Tuning a minibinder against the small subunit of acetolactate synthase

The target was the small subunit of acetolactate synthase from Eubacteriales, the regulatory part of an enzyme that helps make branched-chain amino acids. The site combined a strand running from E32 to P38, a neighbouring helix from V16 to C25, and the loops around them.

Target sequence: MKKFTIDLFVNNRFGVLNRITGLYCKRAYNIESIQAGPTEIPGCTKIEIVSTGDDYMRTQVISQLEKLYDVRKVELLSEMDGE

Starting binder, 82 residues: QPKSYLWSGISVNIPLNPKPLAVFIFILKKLDYVFAKGLSTDGIEEEVKKKLKKSGLSEKEKEEMFKIYKKLLKQVEKLQAQ

In silico complex, binder last:
């Protein structure tokens, strides 16, 4: 089990954060923290989620998030690769 | 005009089990709806207290979730005031 951080770049629309967190809840993925803020791109919001899981869970959550309607991009950050 | 709304500047730590996450999602849905429709936040606190009573959370978990609710509410009120 490792902590990992993902950045989601999403359309800034009603309900997008609810759909993202709903996915985590439905799949029983944990959330340790959520941060959301604007980007330099108009209409685009960055949502950063810290989770704990194995490599399979990490790959699955990224794939599932990428399929959501308002999600433009999902990036895996490596700075949370700790012991 | 449509306003960009999002939980700008929020940072929320959520315990790892499903019950607190479900309560968090309930709170987020209520606040998102009220903000999106331009409605008053009146009455949401009572709904949150009722949800917490039925949640099966410990008293400590209820206190933490209520604090999270208050933080999110302040963000909504700030955005409504522009």
């Amino acid at each position: 089990m490792k902590k990992f951080t993902i950045d989601l770049f999403v359309n800034n629309r009603f309900g997008v954060l609810n759909r993202i967190t709903g996915l985590y809840c439905k799949r029983a993925y944990n959330i340790e923290s959520i941060q959301a803020g604007p980007t330099e791109i108009p209409g685009c919001t960055k949502i950063e989620i810290v989770s704990t899981g194995d490599d399979y869970m990490r790959t699955q959550v990224i794939s599932q998030l990428e399929k959501l309607y308002d999600v433009r991009k999902v990036e895996l950050l490596s700075e949370m690769d700790g012991e | 005009q449509p306003k960009s709304y999002l939980w700008s500047g929020i940072s929320v730590n959520i315990p790892l089990n499903p019950k607190p996450l479900a309560v968090f999602i309930f709170i987020l849905k209520k606040l998102d709806y009220v903000f999106a429709k331009g409605l008053s936040t009146d009455g949401i606190e009572e709904e949150v207290k009722k949800k917490l009573k039925k949640s099966g959370l410990s008293e400590k978990e209820k206190e933490e979730m209520f604090k999270i609710y208050k933080k999110l509410l302040k963000q909504v009120e700030k955005l409504q005031a522009q």

The starting binder paired its strand with the target's through backbone hydrogen bonds, and laid its first helix along the target's helix. All structures and binding changes here came from a prediction model's view of each interface, and nothing was measured. Each mutant was built on the current lead, the best design up to that point, and compared with it.

The first mutant combined L16F and L28F, and the modelled interface deteriorated sharply. The binder's L16, in the loop after its strand, had rested against target N30 and E32, while its helical L28 lay on target L17 and N18. With phenylalanines there, no reliable pose emerged. Either ring may have been too bulky.

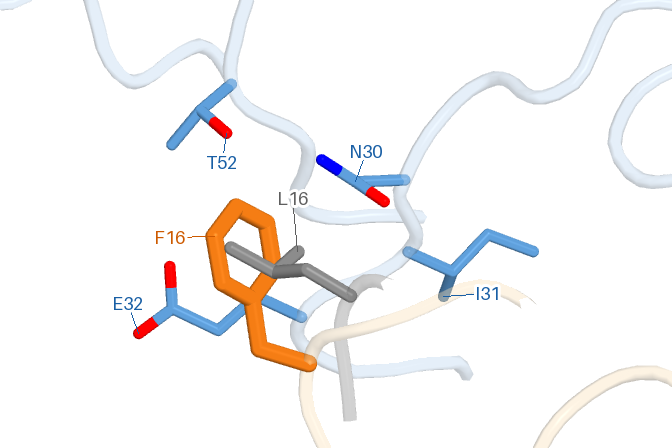
L16F beside target N30, I31, E32 and T52, with the old side chain gray, the new one orange and the target's residues blue. The close-ups each come from a single predicted structure, whose polar contacts are dashed; some don't hold up in repeat predictions, and the text doesn't count them.

Q1D, at the binder's N-terminus, gave a better predicted binder and became the current lead. Neither glutamine nor aspartate kept a steady hold on the target, so the contacts do not explain the gain.

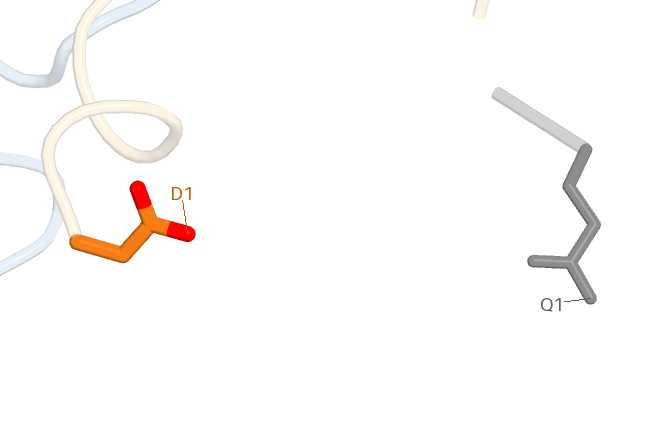
Q1D, with the old binder laid onto the new pose and no target residue close enough to draw.

With N13H, just past the binder's strand, the modelled interface improved, and the mutation was kept. Asparagine had only grazed target E32 and S33, whereas histidine settled against E32. Its broader polar ring may have suited this polar patch, although the binder's I14 lost its packing against target I31 and I34.

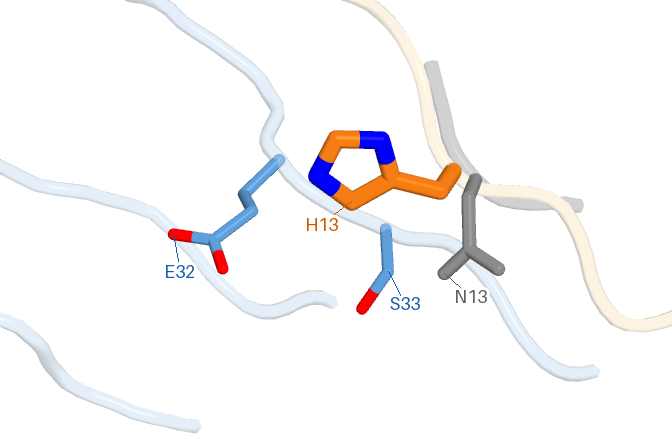
N13H next to target E32 and S33.

Y5F together with V12I made a poorer predicted binder. In the binder's N-terminal loop, phenylalanine kept the tyrosine's contacts with target N12, V16 and T45 and added packing with L17 and I47, but lost a hydrogen bond to the L17 backbone. Binder position 12 stayed paired with target I34, while S11 and H13 on either side lost contacts. The cost could have come from either mutation.

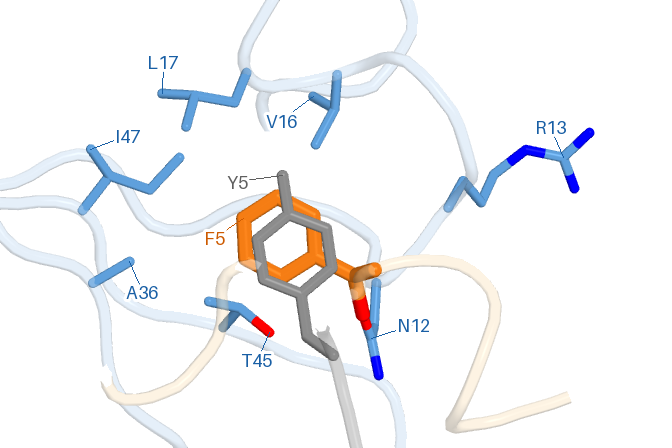
Y5F among target N12, R13, V16, L17, A36, T45 and I47.

S4N and L16M, both in binder loops, improved the modelled interface and were carried forward. Position 4 had no stable contact in either the current lead or the mutant. Methionine stayed against target N30 but let go of E32, and the binder's H13 shifted from E32 to S33. A more flexible side chain may have eased the loop's fit, though the two mutations were not separated.

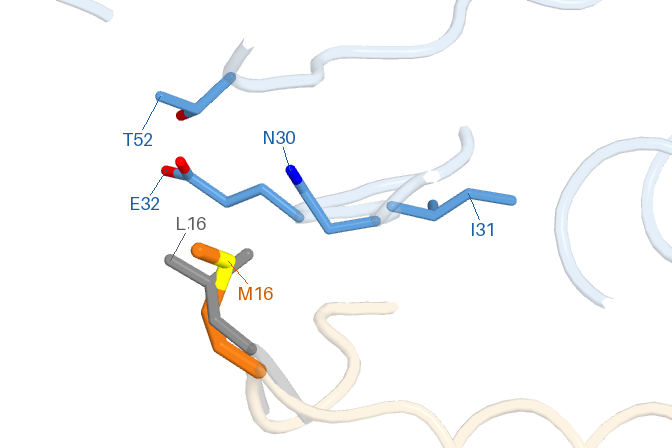
L16M near target N30, I31, E32 and T52.

Pairing Y5L with L21I produced a much poorer predicted binder. The binder's Y5 had touched target N12, V16 and T45, and L21, early in its first helix, had nestled against target Y24, C25 and I31. The mutant could not be placed with confidence. Isoleucine branches closer to the backbone than leucine and may have fitted badly, but it was not tested alone.

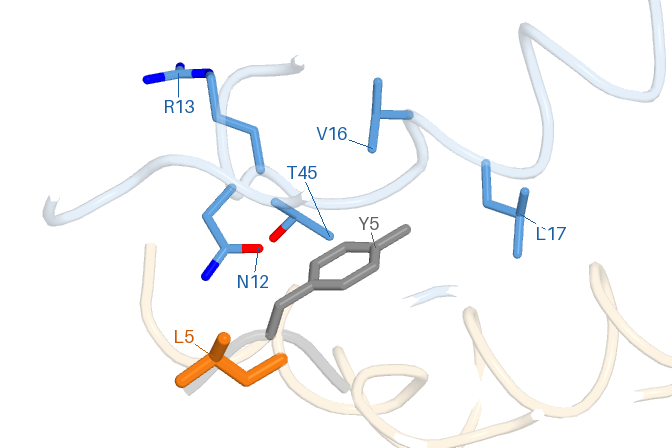
Y5L with target N12, R13, V16, L17 and T45.

I14T, in the loop after the binder's strand, improved the modelled interface and joined the current lead. Isoleucine had made a backbone hydrogen bond with target E32, while threonine only brushed I31 and E32. Elsewhere, the binder's M16 gained a backbone bond to target I31, its P18 reached A28 and its P2 reached P38. The smaller residue perhaps let the loop settle differently.

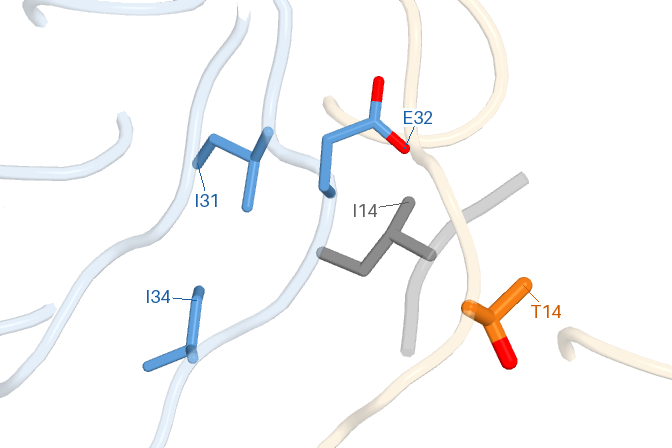
I14T alongside target I31, E32 and I34.

The modelled interface deteriorated badly with M16Q. The binder's methionine had been bonded through its backbone to target I31, and glutamine left no dependable pose. Since glutamine has the same backbone and a similar length, the likely problem was a polar amide where the loop needed a hydrophobic side chain.

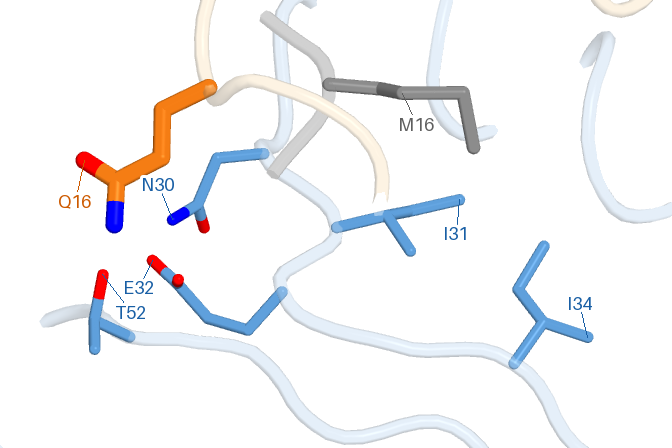
M16Q laid onto the earlier design's pose, near target N30, I31, E32, I34 and T52.

L21S was also a far poorer predicted binder. The binder's leucine had sat among target T21, Y24, C25 and I31, and serine kept none of those contacts. The binder's P2 and Y5 lost contacts too, although its Y33 found target F14. A small polar residue probably left this largely hydrophobic patch unfilled, loosening the wider interface.

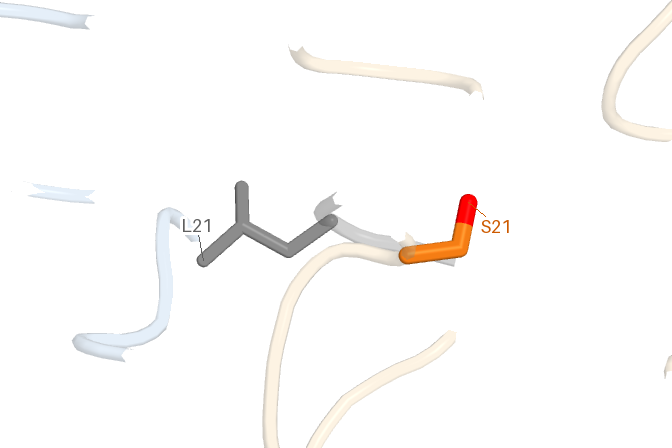
L21S, with the old binder laid onto the new pose and no target residue near enough to show.

V12H in the binder's strand and A36I in its first helix caused a large deterioration in the modelled interface. Histidine kept the backbone bond to target I34, and isoleucine still touched target F14. The binder's loop gained packing at P15 and M16, but its F24 lost target I34 and its P2 lost P38. Histidine may have disturbed the hydrophobic packing around I34, though A36I could have contributed.

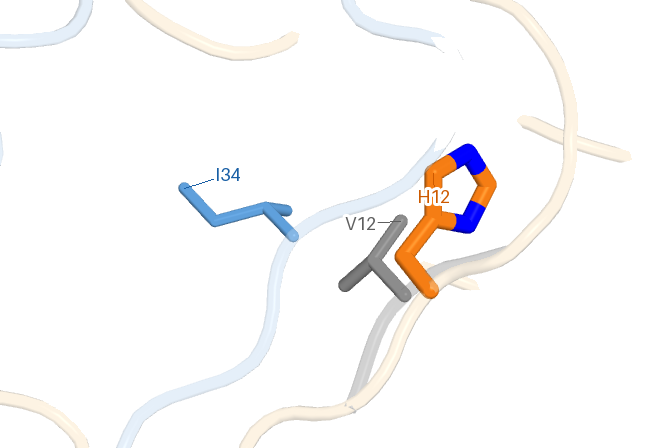
V12H opposite target I34.

L28D with D32Q, both in the binder's first helix, gave a much poorer predicted binder. L28 had covered target L17 and N18, and D32 had hydrogen-bonded to N18. The mutant had no trustworthy pose. Burying a charge against a leucine is usually costly, which makes L28D a plausible but unproven cause.

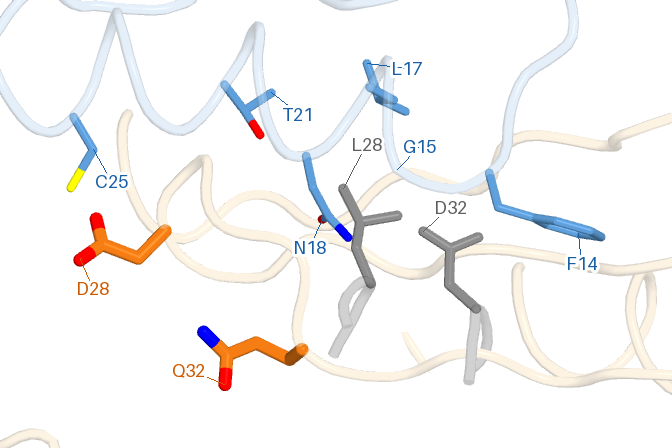
L28D and D32Q laid onto the earlier design's pose, facing target F14, G15, L17, N18, T21 and C25.

D32E and A36K, a turn apart on that helix, improved the modelled interface, and both were kept. Glutamate preserved the hydrogen bond to target N18 and added one to the backbone of G15, while lysine lay against F14 as alanine had. The longer acid plausibly reached the start of the target's helix, where free backbone amides welcome a negative charge. Lysine's share of the gain remained unknown.

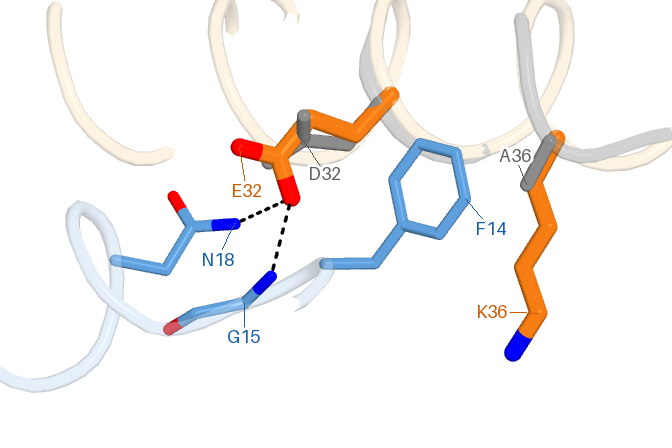
D32E and A36K by target F14, G15 and N18.

For G9K plus L21H, the modelled interface was far poorer. G9 in the binder's strand had shared a backbone bond with target A36, and L21 had occupied the patch around target Y24, C25 and I31. No convincing pose remained. Lysine might have crowded the paired strands, or histidine might have been too polar for the patch.

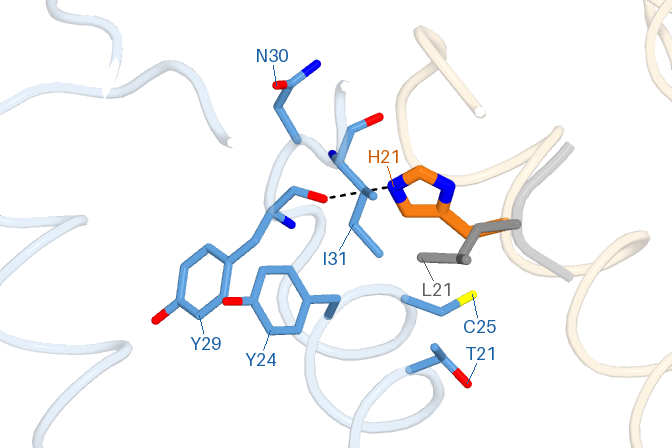
L21H against target T21, Y24, C25, Y29, N30 and I31.

S8I and P20M made a better predicted binder, which took over as the current lead. Just before the binder's strand, serine had skimmed target A36, G37 and P38, and isoleucine now sat against G37 and P38. Position 20, in the first helix, made no lasting contact either way. The binder's P15 gained target E32 and its own E32 gained target F14, while its H13 and L21 lost S33 and T21 respectively. Fuller packing at position 8 may have helped, but so may removing a helical proline.

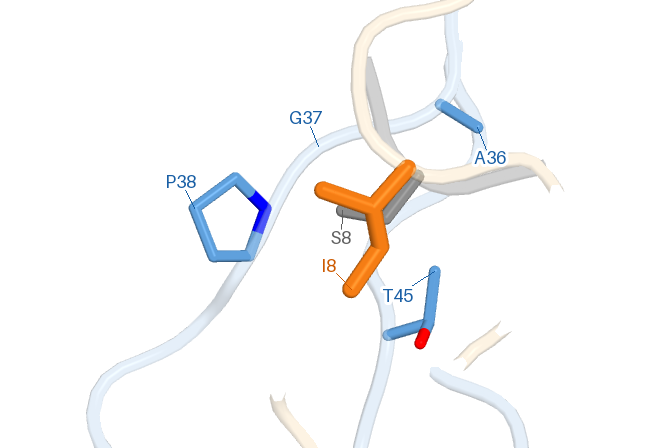
S8I near target A36, G37, P38 and T45.

P2N with I8Q left the modelled interface essentially unchanged, so neither was kept. The binder's P2 had touched target P42 and G43 and bonded through its backbone to N12, all of which asparagine lost. Glutamine maintained the packing against target G37 and P38 and hydrogen-bonded to T45. The effects may have cancelled, or both may have been small.

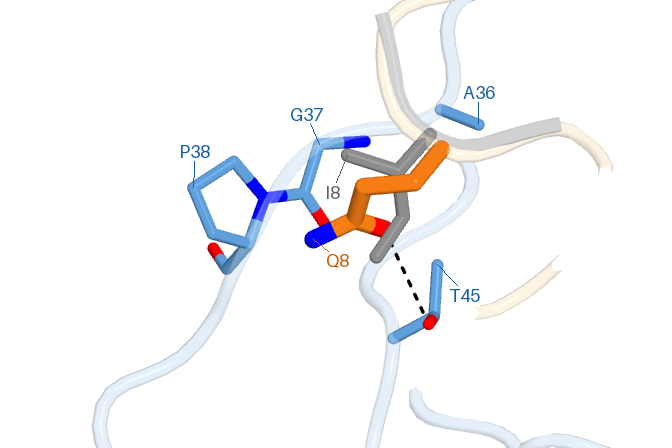
I8Q with target A36, G37, P38 and T45.

I8V was about as good a predicted binder as the current lead, which stayed in place. Valine still met target G37 and P38 and also touched T45, while the binder's Y5 gained contact with R13 and a bond to the L17 backbone. Isoleucine's extra carbon was apparently unnecessary, and added contacts did not guarantee a gain.

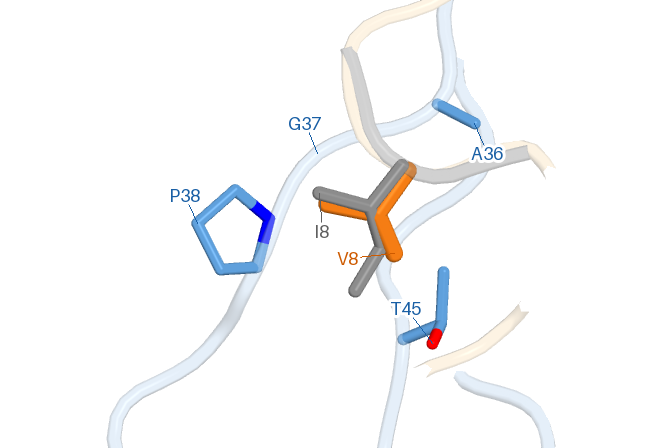
I8V beside target A36, G37, P38 and T45.

Under K3R and G9A, the modelled interface deteriorated greatly. Near the binder's N-terminus, lysine had hardly touched target N12, and arginine found no steady partner. Alanine lost the glycine's backbone bond to target A36, and the binder's Y5 and F24 came away from T45 and I34 respectively. Even a methyl group may have been too much for this strand position, although K3R was not ruled out.

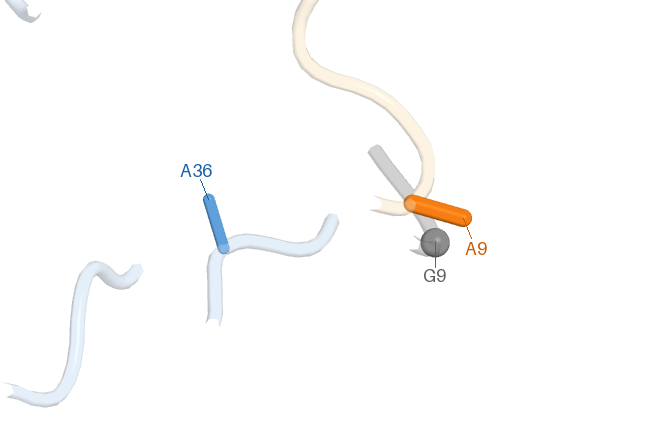
G9A facing target A36.

Y5G combined with M16L made no real difference to predicted binding, and the current lead was retained. Glycine gave up the tyrosine's packing against target N12, V16 and T45, while leucine preserved the backbone bond to I31. The binder's P2 lost its bond to target N12, and its P15 left E32. The tyrosine thus looked dispensable, at least with leucine at position 16.

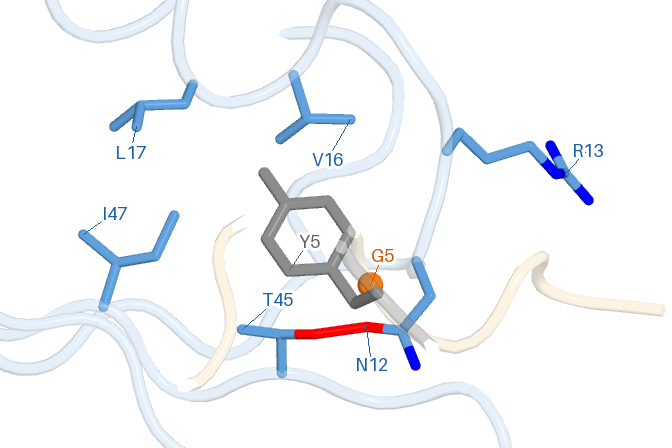
Y5G amid target N12, R13, V16, L17, T45 and I47.

The best design overall carried Q1D, S4N, S8I, N13H, I14T, L16M, P20M, D32E and A36K. It was a far better predicted binder than the start, with a confidently modelled interface.

Final binder: DPKNYLWIGISVHTPMNPKMLAVFIFILKKLEYVFKKGLSTDGIEEEVKKKLKKSGLSEKEKEEMFKIYKKLLKQVEKLQAQ

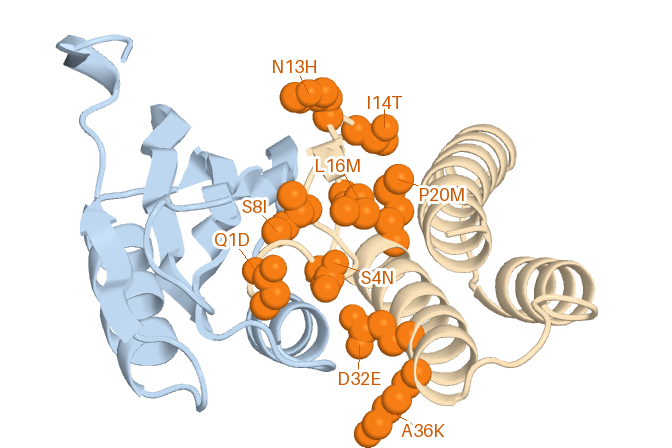
The final complex, with the target pale blue, the binder pale orange and side chains that differ from the start as orange spheres.

The predictions favored a binder whose backbone paired with the target's, through G9 and I10 to target A36, V12 to I34, and M16 to I31. Binder position 16 did best with methionine or leucine and poorly with polar glutamine. Glycine at 9 and valine at 12 looked safest, though their replacements were only tried alongside other mutations.

Along the target's helix, the predictions favored a hydrophobic face made of binder L21, F24, I25, L28 and F35. Leucine at 21, against target Y24, C25 and I31, had the clearest support, since serine alone caused a large predicted loss. Mutants with phenylalanine or aspartate at 28 also fared badly. The favored polar anchor was glutamate at binder position 32, reaching target G15 and N18, with lysine at 36 beside F14.

There was more freedom at the edges, where binder position 8 accepted isoleucine, valine or glutamine, and position 14 preferred threonine to isoleucine. The changes the predictions argued against were those that crowded the paired strands or put polar groups into the hydrophobic face.